Student: The target is an archaeal thioredoxin, with this sequence: MRGEPEKPSIWRDGEVVELNEANFDEAISKASKPVLIDFWAVWCPPCMVMSPIVEELARDYAGRAYFAKVNVDENQRLALRFRVMSIPSFLLFKDGRLIDRVVGAVGRGGLEAMLRRVL

The starting minibinder is: NNYSEKEIIKYLRKARSYHLRFFRGMGYSKKESKKKAYENMKKALEGDFPPKYMKIFDEFFKKNQ

The predicted pose of the binder on its target:
């Protein structure tokens, strides 16, 4: 007997979705597209430079990739798990697997170079 | 982006706290975590900030050994 409703997807095309320790694994396992994740904190000026760039990419790559952010002060176990030693860090997932990372405020061009590897 | 000395010092305090927490969480001793935090922060700062801020960085770490 089939009748249980499907859980809504956390992913929204064109938006930067917030991930945390409670939703990370399910979100990554259910991602049908590559995911670029921004590890950041409010006290990090280079992170603030990159944040609007990630928002622009989310809009420009809507339908082709998902975008997310993780606040490292609120998610210390995720930061340790993925060895995020410095911020900003950008992690690229495809098919549930971490396939690339870039550290630092690398600009739009640096992030687009990452995305080209999976698109 | 032009940052004041106050803004840079505030960032450095928070970044140091984060790096210390990270290396302690990885299982390093307090002493080794301080050393690794300094080394990693120096590399990160050089990558993300213009050289004109390096004097502030150096003075910060002298005071926070």
């Amino acid at each position: 007997m089939r009748g249980e409703p499907e859980k809504p997807s956390i992913w929204r095309d064109g938006e930067v979705v917030e991930l945390n320790e409670a939703n990370f694994d399910e979100a990554i396992s259910k991602a049908s597209k590559p995911v670029l994740i921004d590890f950041w904190a409010v006290w990090c000026p280079p992170c603030m430079v990159m944040s609007p760039i990630v928002e622009e990419l989310a809009r420009d790559y809507a339908g082709r990739a998902y975008f997310a952010k993780v606040n490292v002060d609120e998610n210390q176990r995720l930061a340790l798990r993925f060895r995020v030693m410095s911020i900003p860090s950008f992690l690229l997932f495809k098919d549930g697997r971490l396939i690339d990372r870039v550290v630092g405020a690398v600009g739009r061009g640096g992030l687009e170079a990452m995305l080209r590897r999976v698109l | 982006n032009n940052y004041s000395e106050k803004e840079i010092i505030k960032y450095l305090r928070k970044a140091r706290s984060y790096h210390l927490r990270f290396f302690r969480g990885m299982g390093y001793s307090k002493k080794e975590s301080k050393k690794k935090a300094y080394e990693n922060m120096k590399k990160a700062l050089e990558g993300d900030f213009p050289p004109k801020y390096m004097k502030i960085f150096d003075e910060f770490f002298k005071k926070n050994q």

Every structure and binding effect we discuss is computed rather than measured.

Does the binder with K14P+G25N still hold onto the target as well as before?

Tutor: No, it is predicted to hold less well. Both positions lie in the binder's first helix. P14 still touches the target's W43, as K14 does, and N25 rests against the target's L80, which G25 only grazes. The contacts show no loss. Proline may strain the helix, but the replacements are not tested separately. The starting design remains the incumbent.

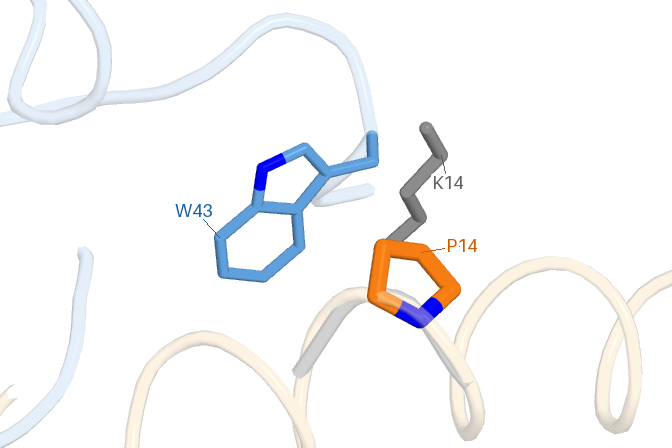
K14P beside the target's W43, with the old side chain gray, the new one orange and target residues blue. Dashes in these pictures mark polar contacts in a single prediction; some don't hold up in repeat predictions, and the text doesn't count them.

Student: What is the predicted effect of R21Y on binding?

Tutor: Negative, and strongly so. R21, in the first helix, forms a salt bridge with the target's D73 and lies against its Q76. Tyrosine keeps the Q76 contact and adds a hydrogen bond there, but has no positive charge to offer D73. That suggests the charge pair is worth more than the new bond.

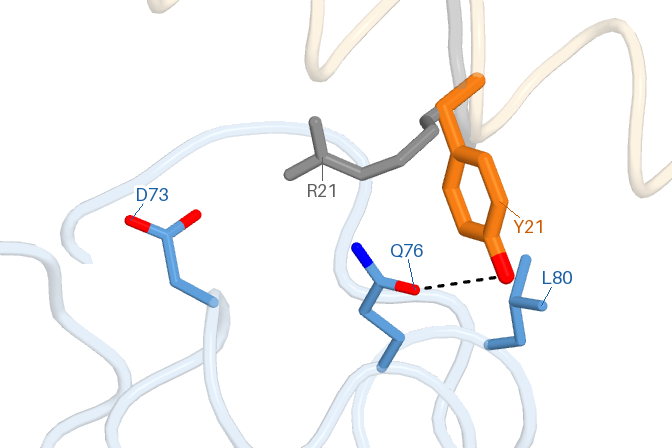
R21Y with the target's D73, Q76 and L80.

Student: Consider Y18W. Does it raise, lower or preserve predicted binding?

Tutor: It roughly preserves it. Y18, also in the first helix, packs against the target's W43 and V72 and hydrogen-bonds to the backbone of V84. Tryptophan keeps that packing, reaches the target's D73 and A79, and bonds to the V72 backbone instead. The site seems to accept another large aromatic hydrogen-bond donor, but the extra contact brings no clear gain, so Y18 stays.

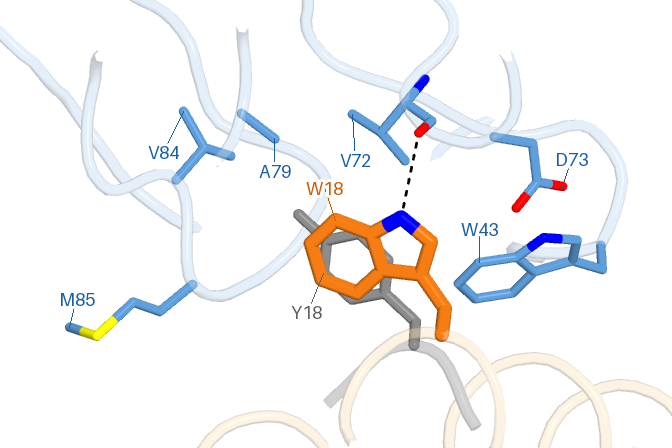
Y18W among the target's W43, V72, D73, A79 and V84.

Student: How should Y18N rank against the incumbent in binding?

Tutor: Far below it, by prediction. This design has no reliable bound arrangement, so its contacts cannot be read. Asparagine can hydrogen-bond, but it is probably too short and polar to replace a ring against the target's W43 and V72.

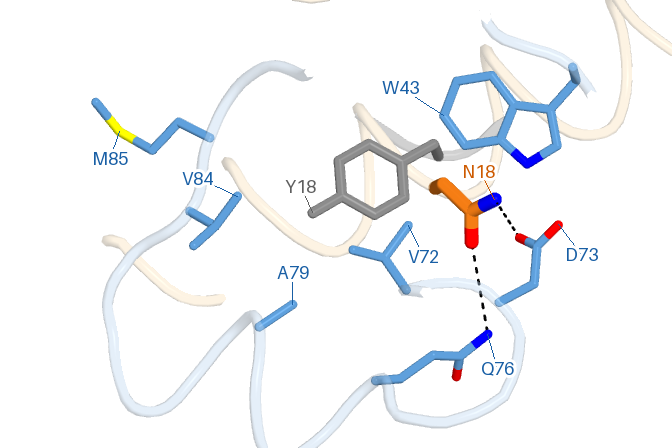
Y18N with the target's W43, V72 and V84.

Student: True or false: M26V+D48L would cost the binder some binding.

Tutor: True, and the predicted loss is large. At position 26 in the first helix, valine hardly reaches the target's L80, which methionine packs against. D48, in the second helix, touches the target's P46 and G104 and hydrogen-bonds to the backbone of A105. Leucine keeps only P46, and its side chain cannot hydrogen-bond. Either change could be responsible.

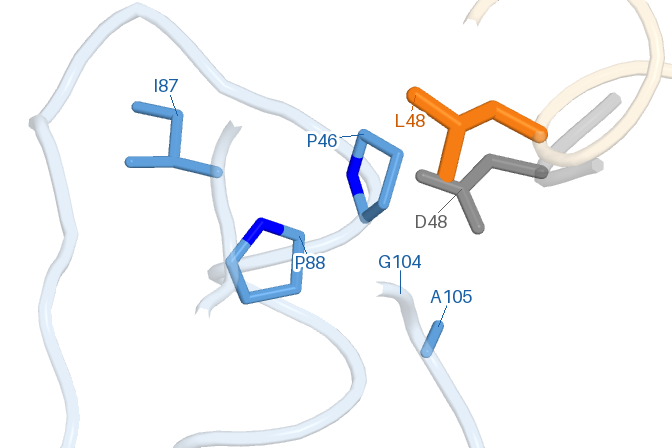
D48L with the target's P46, G104 and A105.

Student: Does A15F+Y18L hold on as well as the incumbent?

Tutor: No, its modelled hold is far weaker. In the first helix, F15 keeps alanine's contact with the target's W43 and adds S86. L18 touches the target's W43, M85, S86 and I87, but gives up V72 and the bond to V84. The binder's F22 also loses V84, its M26 loses L80, and its N40 loses a bond to the M85 backbone. Together, the replacements appear to disturb the fit beyond their own positions.

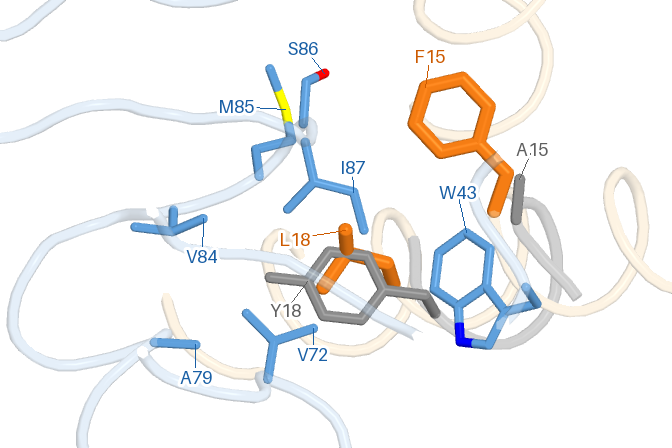
A15F+Y18L with the target's W43, V72 and residues V84 through I87.

Student: What is the expected effect of F49L?

Tutor: Negative, by a wide margin. F49 sits in a loop after the binder's second helix and packs against the target's P46. Leucine makes no lasting contact, and the binder's N40 again loses its bond to M85. Aromatic rings pack well against proline, so being hydrophobic is probably not enough here.

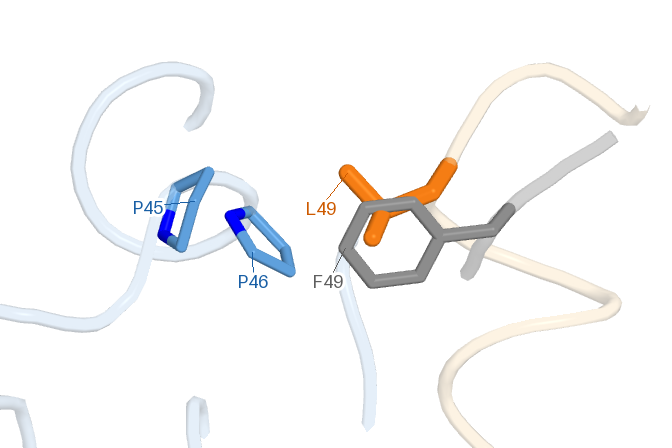
F49L beside the target's P45 and P46.

Student: Consider Y11V+F49M. Does predicted binding rise, fall or hold?

Tutor: It falls sharply, and the binder's placement becomes uncertain. Y11, in the first helix, normally covers the target's W43, C44 and P45, while F49 covers P46. Removing both rings plausibly strips the packing from that stretch, though I cannot divide the loss between them.

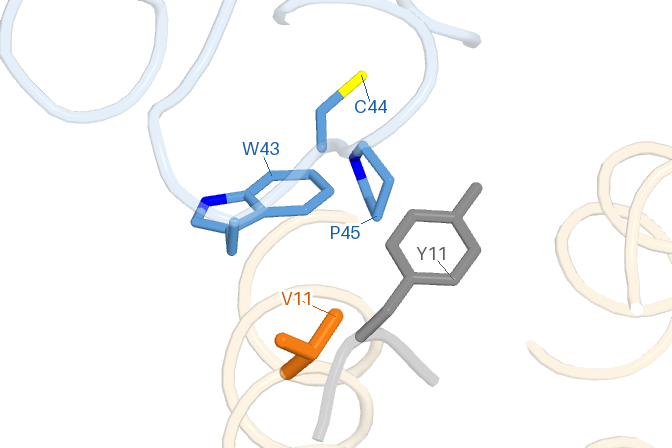
Y11V with the target's W43, C44 and P45.

Student: Where should R21F+D48H rank against the incumbent?

Tutor: Far below it in predicted binding, with no trustworthy pose. Phenylalanine cannot form R21's salt bridge with the target's D73, and histidine puts a bulkier ring where D48 meets the target's G104 and A105. Both are plausible causes, but neither is isolated.

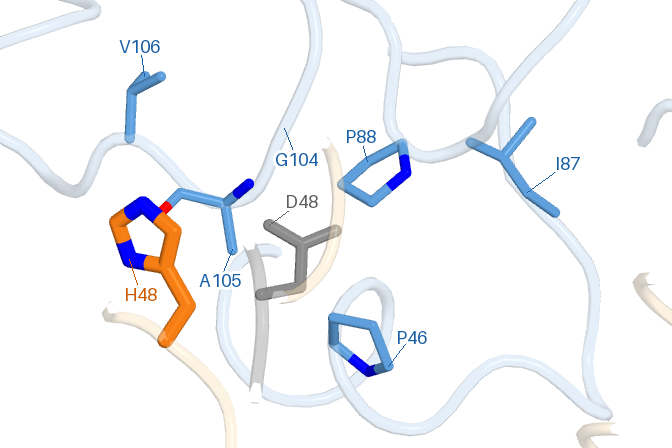
D48H with the target's P46, G104 and A105.

Student: True or false: Y3S would give up some binding.

Tutor: True, a great deal is predicted to go. Y3, in the binder's opening loop, rests on the target's P45, and serine keeps no steady contact. The binder's D48 also loses P46 and its bond to A105, while N40 loses its bond to M85. The tyrosine may therefore help seat the rest of the binder.

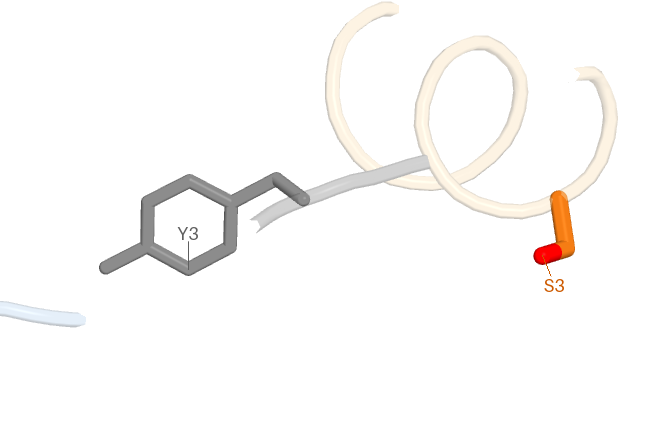
Y3S, with the old binder laid onto the new pose and no target residue near enough to draw.

Student: Does K14N+A15I keep its hold on the target?

Tutor: It is predicted to hold less well. Both new residues still touch the target's W43, and the binder's Y11 and Y18 pick up P46 and M85, respectively. However, D48 loses P46 and its bond to A105, and N40 loses its bond to M85. Perhaps the altered helix face shifts the binder, though I cannot say which replacement does it.

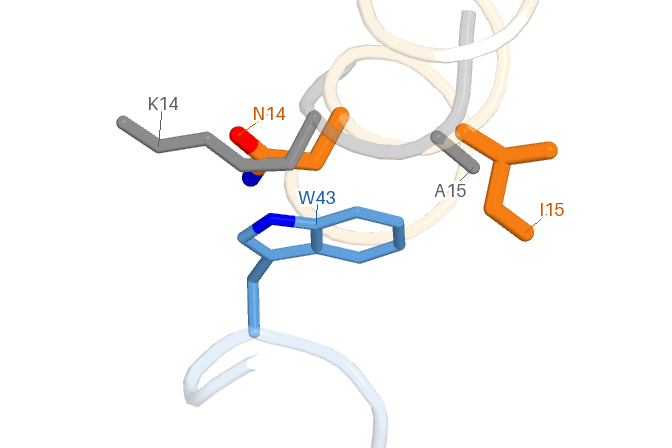
K14N+A15I beside the target's W43.

Student: What is the predicted effect of N1Q+G47S?

Tutor: Positive. At the tip of the binder's opening loop, the longer glutamine packs against the target's V49, which asparagine only brushes. Position 47, in the second helix, has no steady target contact as glycine or serine, though serine may stiffen the helix. Neither replacement can take the credit alone. Both carry forward in the new incumbent.

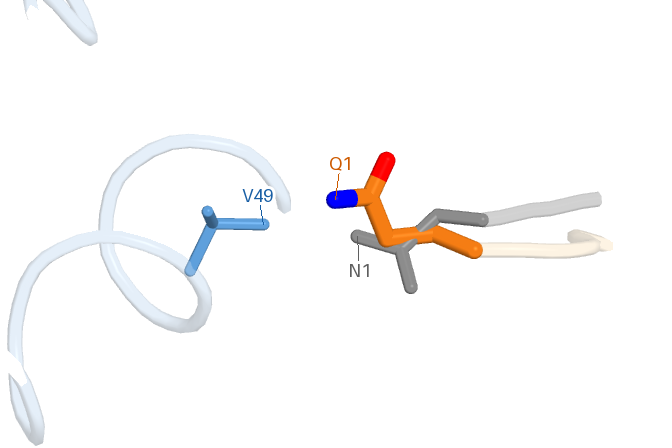
N1Q beside the target's V49.

Student: Consider L45M on that design. Does it raise, lower or preserve binding?

Tutor: It raises predicted binding. Neither leucine nor methionine at this position in the binder's second helix touches the target consistently, so contacts do not explain the gain. A change in the binder's internal packing is one possibility. The incumbent now carries N1Q+L45M+G47S.

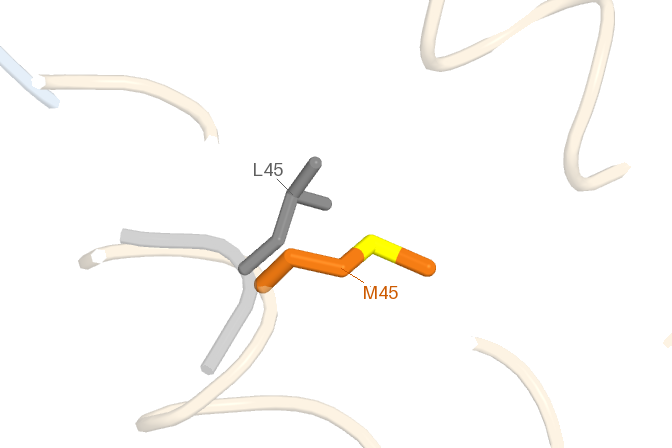
L45M, with no target residue close enough to be shown.

Student: How should Y11E rank against this incumbent?

Tutor: Far below it, according to the prediction, and no dependable pose emerges. Glutamate puts a charge where tyrosine's ring covers the target's largely nonpolar W43, C44 and P45. As a lone replacement, it shows that position 11 matters in its own right, probably through that packing.

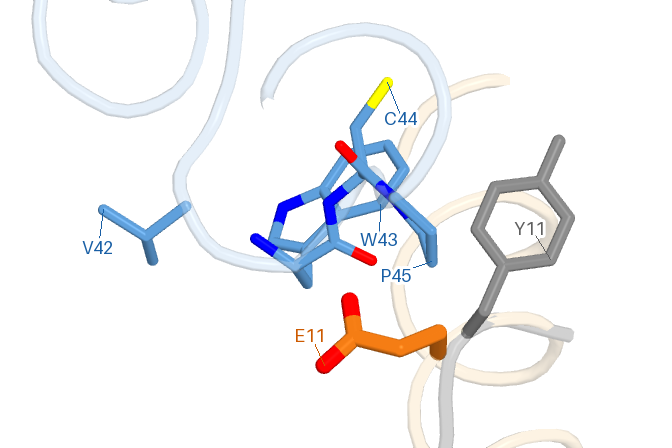
Y11E laid onto the earlier design's pose, with the target's V42, W43, C44 and P45.

Student: True or false: Y3H+D48E would cost some binding.

Tutor: True, and the computed cost is large. Yet H3 still rests on the target's P45, and E48 keeps aspartate's contacts with P46, G104 and A105, including the backbone hydrogen bond. The contacts leave this loss unexplained. Even similar side chains with the same partners need not be equivalent.

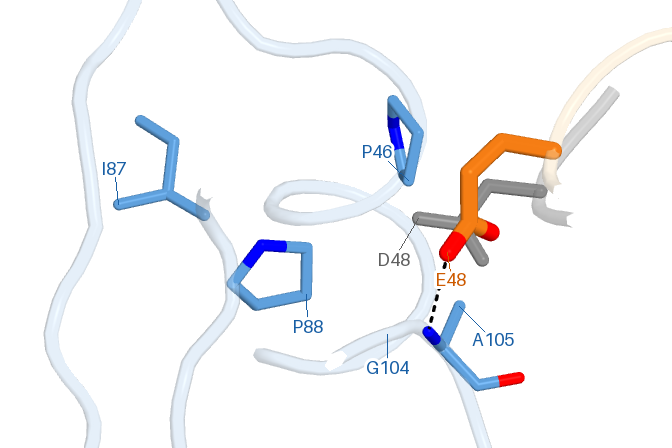
D48E with the target's P46, G104 and A105.

Student: Does S17A hold onto the target as well as before?

Tutor: Yes, about as well, by prediction. Position 17 is in the first helix, but neither serine nor alanine makes steady contact with the target, so the hydroxyl seems dispensable. With no clear gain, the incumbent keeps S17.

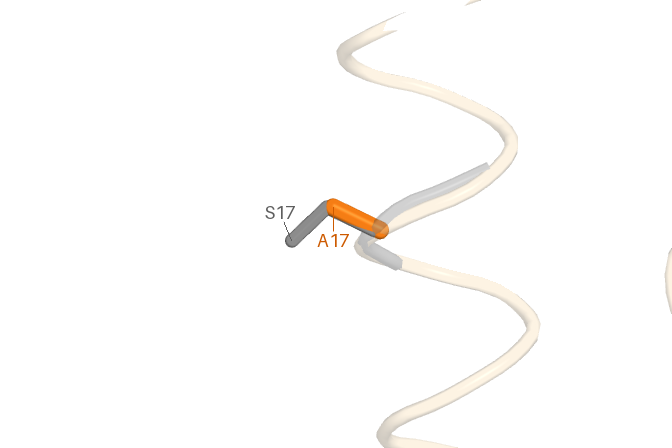
S17A, with no target residue within drawing range.

Student: What is Y3D+R21V expected to do to binding?

Tutor: Negative, and heavily so. D3 comes away from the target's P45, while V21 loses the salt bridge with D73 and only skims Q76. This agrees with the separate losses from Y3S and R21Y, although each replacement's share here is unknown.

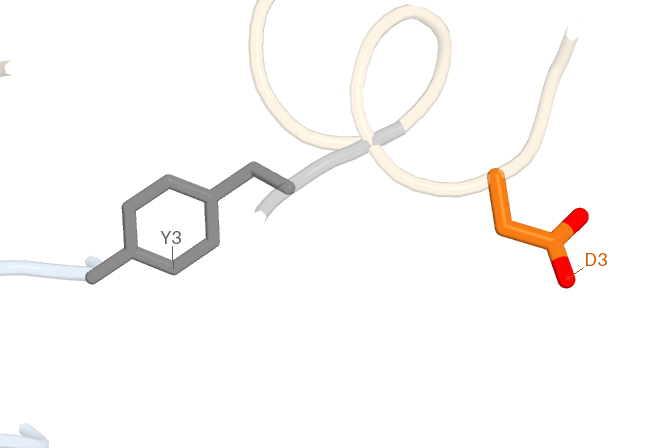
Y3D, with the old binder laid onto the new pose and no target residue close enough to appear.

Student: Consider F49N. Does it raise, lower or preserve predicted binding?

Tutor: It lowers it greatly. In the incumbent, F49 packs against both P45 and P46 of the target. Asparagine stays on neither, presumably because a small polar amide offers the prolines little surface to rest on.

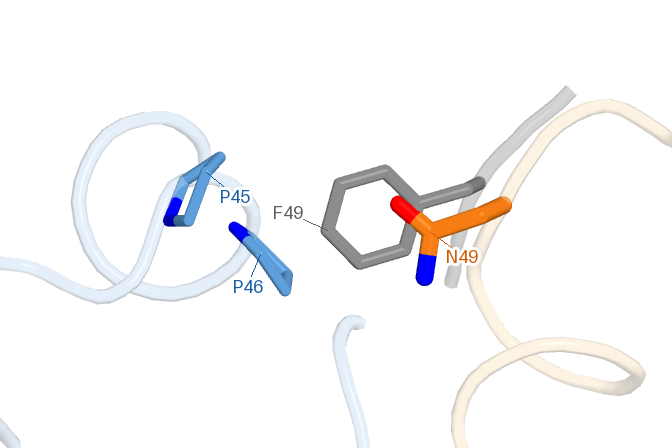
F49N with the target's P45 and P46.

Student: And how should F49H rank against the incumbent?

Tutor: Far below it in modelled binding. Histidine keeps the target's P46 but loses P45, and the binder's neighboring D48 stops packing against A105. Taken with leucine and asparagine, this suggests that the position needs a ring with phenylalanine's size and nonpolar character.

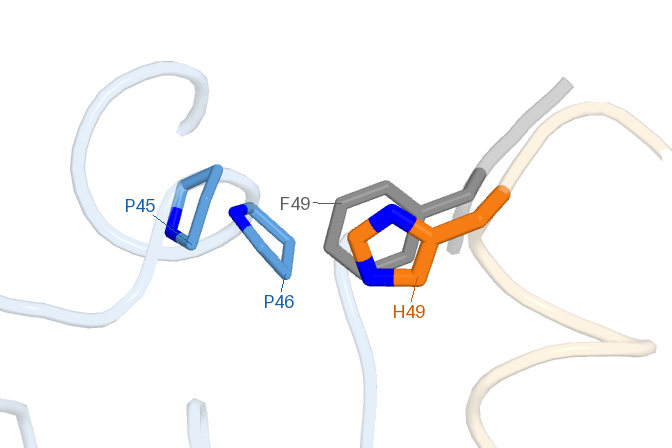
F49H next to the target's P45 and P46.

Student: Which design comes out best overall?

Tutor: The one carrying N1Q+L45M+G47S, which is predicted to bind far better than the start and has a confidently modelled interface. Its sequence is: QNYSEKEIIKYLRKARSYHLRFFRGMGYSKKESKKKAYENMKKAMESDFPPKYMKIFDEFFKKNQ

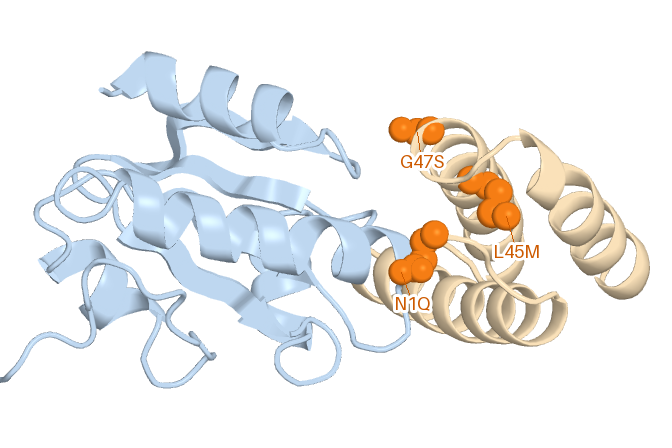
The whole final complex, with the target pale blue, the binder pale orange and side chains that differ from the start as orange spheres.

Student: What does this target want from a binder?

Tutor: The predictions favor aromatic cover for the target's stretch from W43 to P46: the binder's Y3 on P45, Y11 on W43, C44 and P45, and F49 on both prolines. Position 18 suits a large aromatic hydrogen-bond donor, tyrosine or tryptophan, against the target's W43 and V72. Position 21 favors arginine, paired with the target's D73.

They also favor keeping the binder's D48 against the target's A105 backbone, K14 and A15 beside W43, and M26 on L80, although these are changed only in pairs. The binder's F22 packs against the target's L80 and R83 through M85, while F23 packs on M85 and H19 bonds to its backbone. Those positions are never varied, so their preferences are untested.

The changes to avoid are shrinking those tested aromatic side chains or making them more polar, removing the charge at 21, and probably putting proline in the first helix. The predicted gains come from outside the main contacts, and even Q1's touch on the target's V49 is not among the final design's steady ones. The predictions thus favor preserving the central contacts and refining the binder around them.